Side-chain changes in a nanobody modelled against UPF0102 protein CO173_00725

A tryptophan on a β-strand, just beyond a loop bearing a pair of leucines, marks the site studied here on UPF0102 protein CO173_00725 from the Parcubacteria group. All structures and binding effects described below were computed, and none was measured.

Target sequence (possibly one domain of the protein): MDLRRIFGNKAEDLTAKYLQNKGLKIIAKQYRSRFGEIDLIALDGSEVVFVEVKARKTSDFGFPEESVTASKIEKIIAVGDKFLKEKNWLLKPWRIDVVAITFGKTELEFNHIEGVGE

Starting nanobody: QVQLQESGGGLVQAGGSLRLSCAASEHPSSRYRLGWFRQAPGKEREFVAAIPSYGDYTYYADSVKGRFTISRDNAKRTQYLQMSSLKPEDTAVYYCAAFNNSRRRGDPESNEYWGQGTQVTVSS

The predicted pose of the binder on its target:
Amino acid sequence: MDLRRIFGNKAEDLTAKYLQNKGLKIIAKQYRSRFGEIDLIALDGSEVVFVEVKARKTSDFGFPEESVTASKIEKIIAVGDKFLKEKNWLLKPWRIDVVAITFGKTELEFNHIEGVGE
Amino acid sequence: QVQLQESGGGLVQAGGSLRLSCAASEHPSSRYRLGWFRQAPGKEREFVAAIPSYGDYTYYADSVKGRFTISRDNAKRTQYLQMSSLKPEDTAVYYCAAFNNSRRRGDPESNEYWGQGTQVTVSS
Repeated sequence: MDLRRIFGNKAEDLTAKYLQNKGLKIIAKQYRSRFGEIDLIALDGSEVVFVEVKARKTSDFGFPEESVTASKIEKIIAVGDKFLKEKNWLLKPWRIDVVAITFGKTELEFNHIEGVGE
Repeated sequence: QVQLQESGGGLVQAGGSLRLSCAASEHPSSRYRLGWFRQAPGKEREFVAAIPSYGDYTYYADSVKGRFTISRDNAKRTQYLQMSSLKPEDTAVYYCAAFNNSRRRGDPESNEYWGQGTQVTVSS
């Protein structure tokens, strides 16, 4: 059994449950275009949320905001544009969120950062 | 701040073609879509076409689909609207725009920039 594969798959599933418990509706997982992939897409009311999941086994440092490179942001936007086009959602409001999940020995910690940018 | 300047408007016969250009003082971020809106006298401003500033998924209003083509040249910070098979009902002031429907933490304000408009008049 490859713990890294289970770790990655589990991180996305756990994040989906976490966001659902916060009132978001998950509407897509691992959505792809030629520009890349978005881990999760959710609705927060009328707002579309493109979610980047970051998973770690242990971390005691870092700022509350998990960094996402400008290059990754641009890829998420390009993939999200395909999703918005397919839904005919030109004017629908949207944002990019990061959810960092840390697997501790006995507990999970989530850090949800809404509306990240460059 | 991004400043937008349209050019290429004018008088044209029905069935004719016209190409509008819109130059930007600086490239807006990848979150913005570039686009065109138009407003006829006594009517509300309406959407015409949009293209992302990065990527290639274009949008068109049903009334112009198949007749108008939006494009961009990022090196020149310029977007274009090629208008063909023009009809008198296309007569309007055309505004280029850069608009952004995204929300970013700490972003207080304006998600749109507008040009001053260029007149297109299609005679019958």

Residues are numbered sequentially along each chain, without an antibody numbering scheme. In the starting model, the nanobody's CDR3 formed backbone hydrogen bonds with target Trp94 and Gly115. CDR2 lay against the target helix carrying Asp81, Lys82 and Lys85, while CDR1 reached Trp94, Asp81 and Leu90. In each round, a script made one change to the baseline, the best design up to that point.

The first round, N101Y in CDR3, scored far below the starting design. Binder Asn101 had rested against target Leu91 while its backbone paired with that of Trp94. No reliable binding mode emerged with tyrosine, whose large ring may be hard to accommodate so close to the target's main chain.

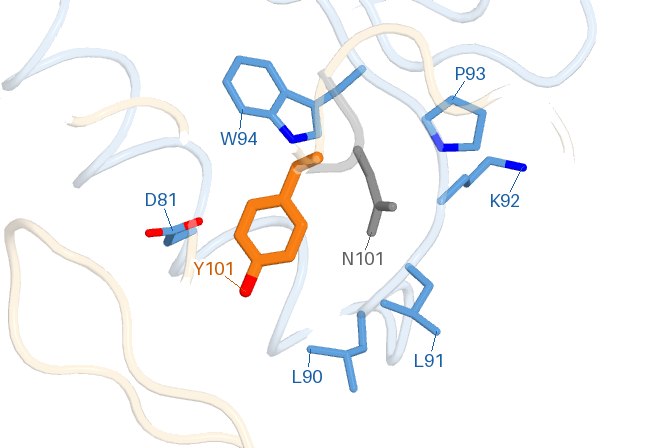
N101Y beside target Leu91, Lys92 and Trp94, with the old side chain in gray, the new one in orange and target residues in blue. Throughout, dashed lines are the polar contacts of just the one model drawn; the description keeps to bonds found in a majority of the models.

P52E, in CDR2, was predicted to reduce affinity sharply. The proline had only grazed target Asp81, and the variant could not be placed with confidence. Glutamate probably brought an unwelcome negative charge toward that aspartate, and losing proline's rigidity may also have unsettled the loop.

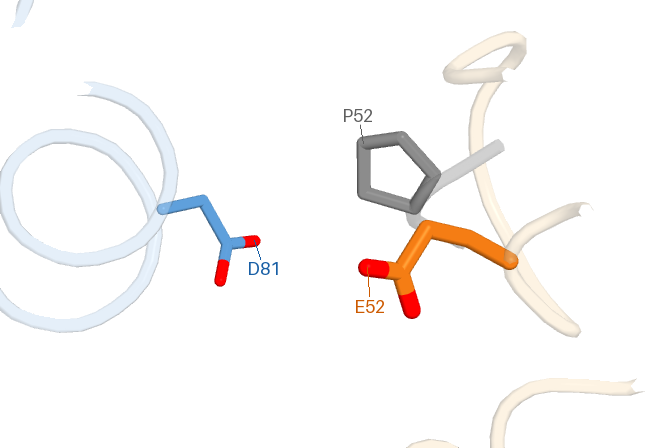
P52E beside target Asp81.

S30R, in CDR1, scored above the baseline. Serine had scarcely reached target Glu74 and Ile77, whereas arginine lay against both. Its long aliphatic stem and positive tip plausibly suit a helix surface where a hydrophobic residue adjoins an acidic one. The S30R design became the baseline.

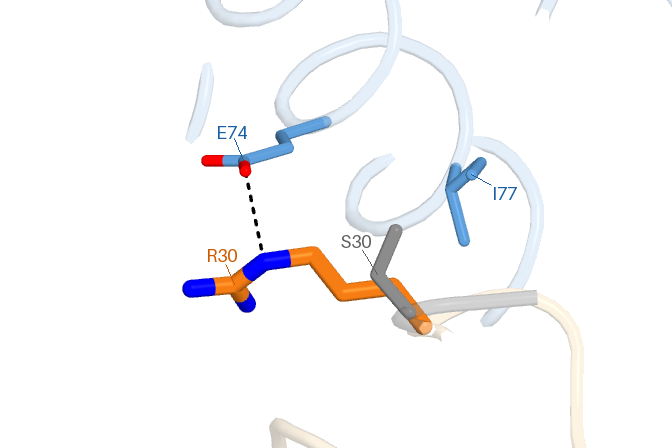
S30R with target Glu74 and Ile77.

N101H was expected to reduce affinity. Histidine preserved the contact with target Leu91 and the backbone pairing with Trp94, and added a hydrogen bond to the Leu91 backbone. Elsewhere, binder Tyr54 met target Ala78, binder Tyr57 met Phe35, and binder Tyr59 left Asn88 while bonding to the Asp81 backbone. These shifts may reflect an adjustment to the ring, but they do not readily explain the decline.

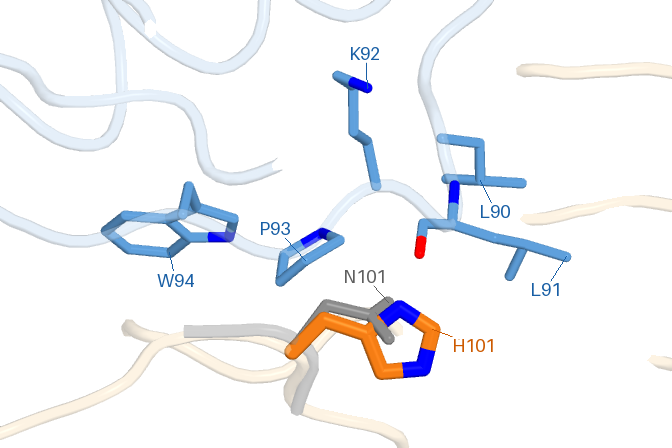
N101H with target Leu91, Lys92 and Trp94.

With Y57M in CDR2, the design fell far below the baseline. Methionine touched the same target residues as tyrosine had, Asp81, Lys82 and Lys85, although binder Pro52 lost Asp81 and binder Tyr59 traded its Asn88 contact for a bond to the Asp81 backbone. A flat, rigid ring may cover this helix better than a flexible chain can.

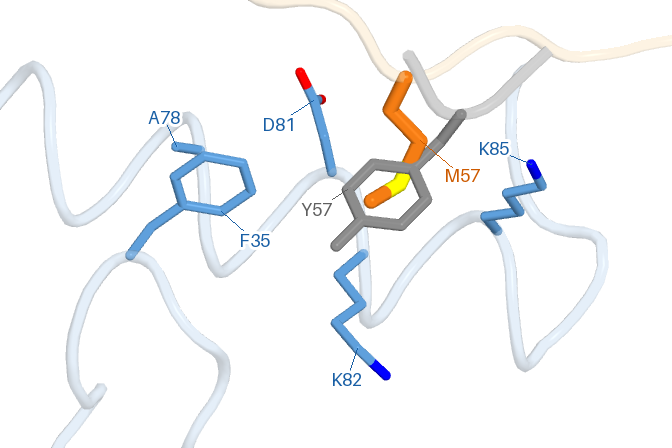
Y57M against target Asp81, Lys82 and Lys85.

A large loss of affinity was predicted for R31K in CDR1. The arginine had lain against target Trp94 and donated a hydrogen bond to the backbone of Val116; with lysine, the model found no dependable arrangement. Since the charge was preserved, the likely loss was the planar guanidinium group, which can stack on a tryptophan and hydrogen-bond at the same time.

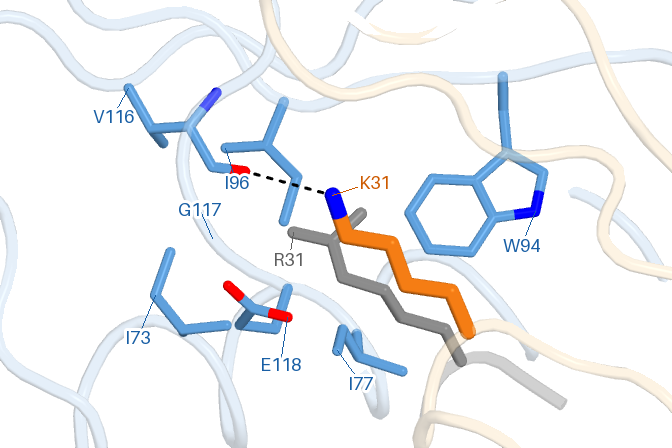
R31K near target Trp94 and Val116.

F99H, in CDR3, also scored far below the baseline. Phenylalanine had packed against target Leu90 and Leu91, and the histidine variant's placement was uncertain. A smaller, more polar ring is presumably a poor partner for leucines, which offer it no side-chain hydrogen bonds.

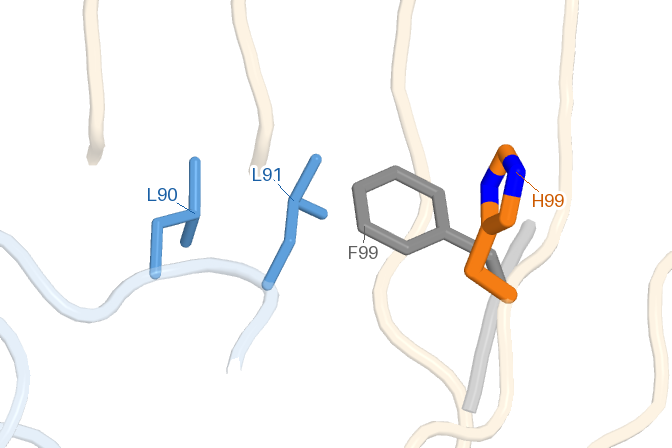
F99H beside target Leu90 and Leu91.

R30F lowered the predicted affinity. Phenylalanine retained arginine's contacts with target Glu74 and Ile77 and extended to Ile73 and Glu118, while binder Tyr57 gained Phe35 and binder Tyr59 lost Asn88. Broader contact was thus not enough, perhaps because an uncharged ring between glutamates gave up arginine's electrostatic advantage.

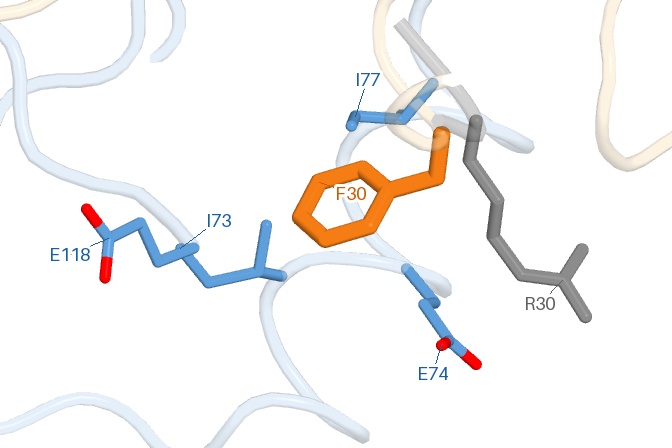
R30F among target Ile73, Glu74, Ile77 and Glu118.

R33M, in CDR1, was expected to reduce affinity substantially. Arginine had formed a salt bridge with target Asp81, lain against Leu90 and hydrogen-bonded to that leucine's backbone. Methionine only brushed Leu90. Binder Arg31 took over the bridge to Asp81 but gave up its bond to Val116, and binder Phe99 lost Leu90. Removing this charge apparently disturbed the neighbouring contacts as well.

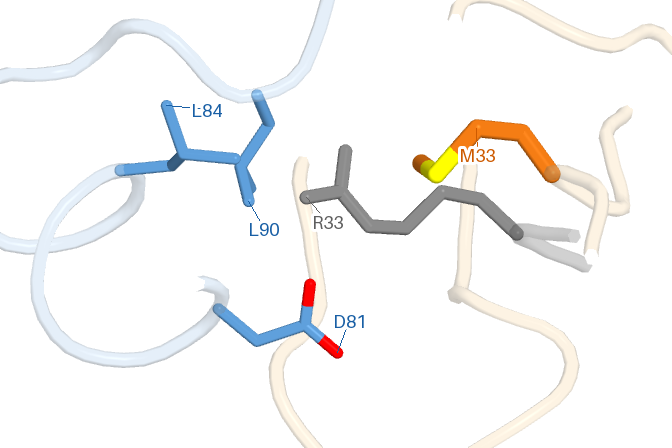
R33M with target Asp81, Leu84 and Leu90.

The next round, Y57Q, scored far below the baseline. Tyrosine had spanned target Asp81, Lys82 and Lys85, but glutamine yielded no trustworthy complex. With neither a polar nor a nonpolar flexible chain able to substitute, the broad aromatic face seemed the relevant feature.

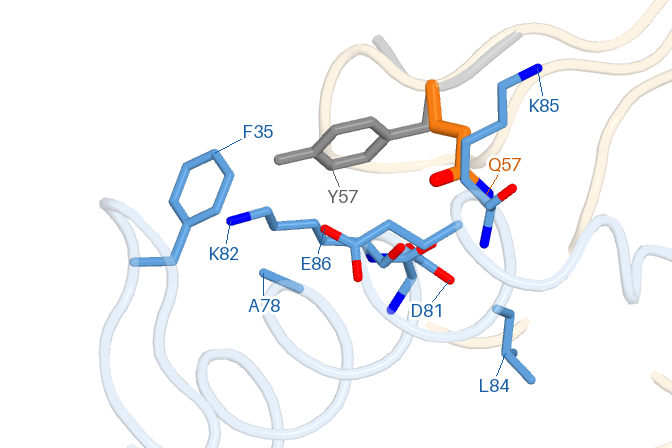
Y57Q, laid onto the earlier design's pose, near target Asp81, Lys82 and Lys85.

For F99Q, the computed affinity dropped steeply. Phenylalanine's packing on target Leu90 and Leu91 gave way to an uncertain binding mode. As with histidine, the result suggested that this leucine patch needs a sizeable nonpolar partner.

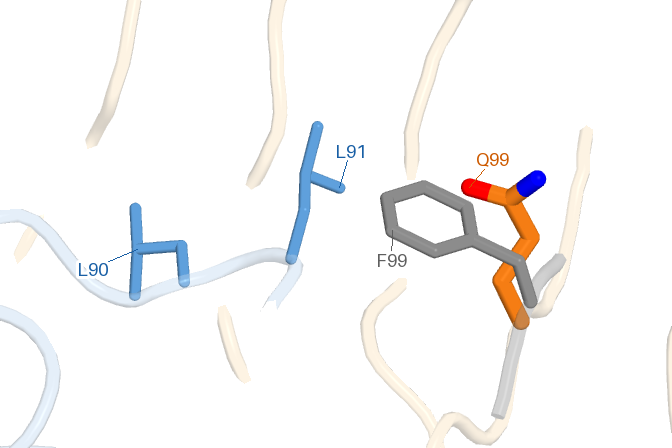
F99Q beside target Leu90 and Leu91.

R104L, in CDR3, came out far below the baseline. Leucine touched target Glu118, as arginine had, and the only contact lost was between binder Tyr59 and target Asn88. The contacts hardly account for so large a fall, although removing a positive charge beside the acidic end of the target chain may have contributed.

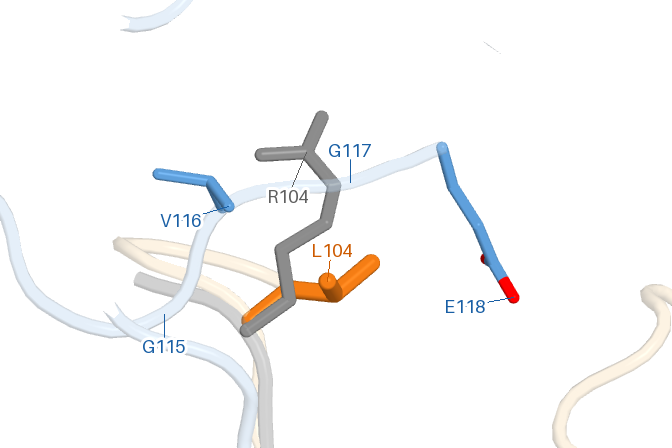
R104L near target Gly117 and Glu118.

Y59A, in CDR2, was predicted to weaken binding greatly. Tyrosine had hydrogen-bonded to the backbone of target Lys85 and nestled against Lys85, Asn88 and Leu90. The alanine variant had no well-defined position on the target. A methyl group could supply neither that reach nor that bond, and the round did not distinguish which mattered more.

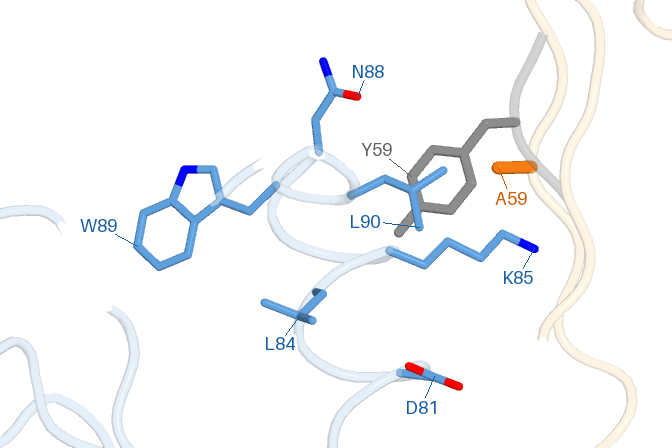
Y59A with target Lys85, Asn88 and Leu90.

N101T was expected to enhance affinity markedly. Threonine maintained asparagine's contact with target Leu91 and its backbone pairing with Trp94, and added a hydrogen bond to the backbone of Lys92. A compact, β-branched residue favors strand geometry and can offer a hydroxyl to the backbone and a methyl to the leucine, without the bulk of tyrosine or histidine. The change was carried forward, making S30R/N101T the baseline.

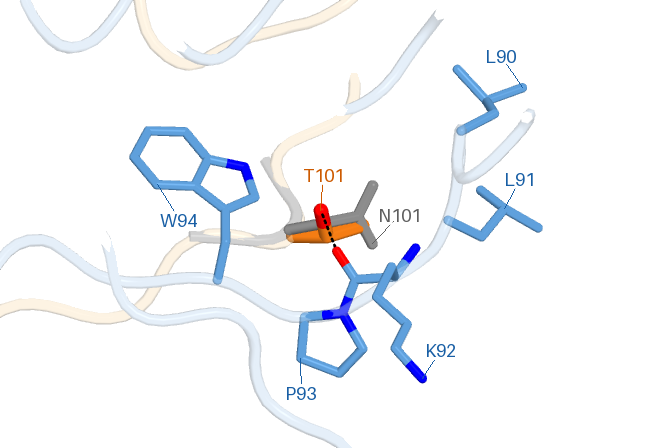
N101T with target Leu91, Lys92 and Trp94.

T101S scored far below this baseline. Threonine had engaged target Leu91, Lys92 and Trp94, whereas serine produced no convincing complex. Because serine keeps the hydroxyl, the missing methyl group was implicated, whether for packing or for holding the backbone and hydroxyl in position.

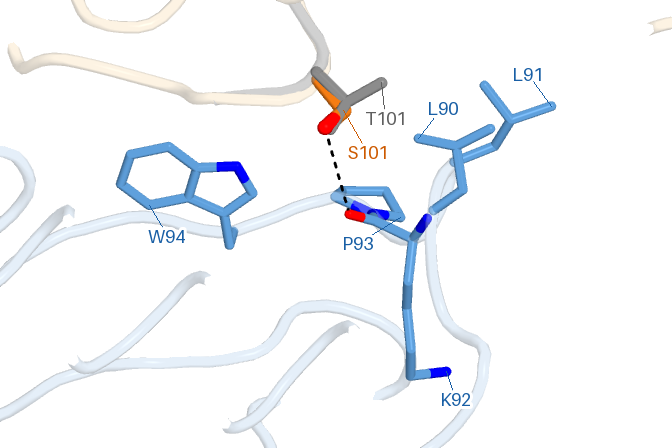
T101S with target Leu91, Lys92 and Trp94.

R104K left the predicted affinity essentially unchanged. Lysine lay against target Glu118, like arginine, and also hydrogen-bonded to its backbone, with no evident benefit. Set beside the leucine result, this suggested that positive charge mattered more here than the group carrying it. The baseline kept its arginine.

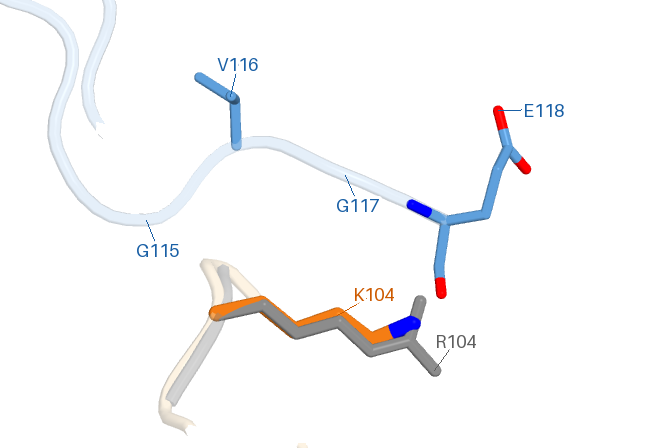
R104K near target Gly117 and Glu118.

The best design overall was S30R/N101T, which scored far above the starting nanobody. Its interface was modelled with confidence and included a salt bridge between binder Arg30 and target Glu74.

Final nanobody: QVQLQESGGGLVQAGGSLRLSCAASEHPSRRYRLGWFRQAPGKEREFVAAIPSYGDYTYYADSVKGRFTISRDNAKRTQYLQMSSLKPEDTAVYYCAAFNTSRRRGDPESNEYWGQGTQVTVSS

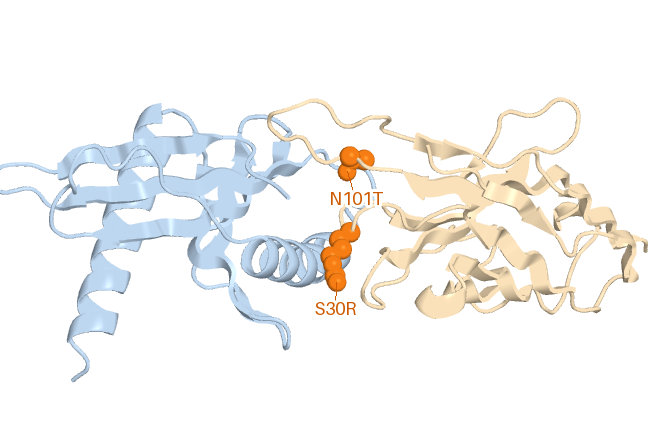
The whole final complex, with the target in pale blue, the binder in pale orange and the side chains changed by S30R/N101T as orange spheres.

Against this target, the predictions favor a CDR3 that pairs with the backbone at Trp94 and carries threonine at binder position 101, where smaller serine, asparagine and ring-bearing residues all fared less well. They favor phenylalanine at 99 against the target's Leu90 and Leu91, and tyrosines at 57 and 59 along the helix and loop around target Lys85. Positive charge is preferred at several binder positions: arginine at 30 by target Glu74, at 31 by Trp94 and at 33 by Asp81, with either arginine or lysine at 104 by Glu118. Binder Arg103 also formed salt bridges to target Glu47 and Glu114, but was never varied. The predictions argue against an acid at binder position 52, polar residues at 99, loss of either tyrosine ring, lysine at 31, and nonpolar replacements for the arginines facing the target's acidic residues.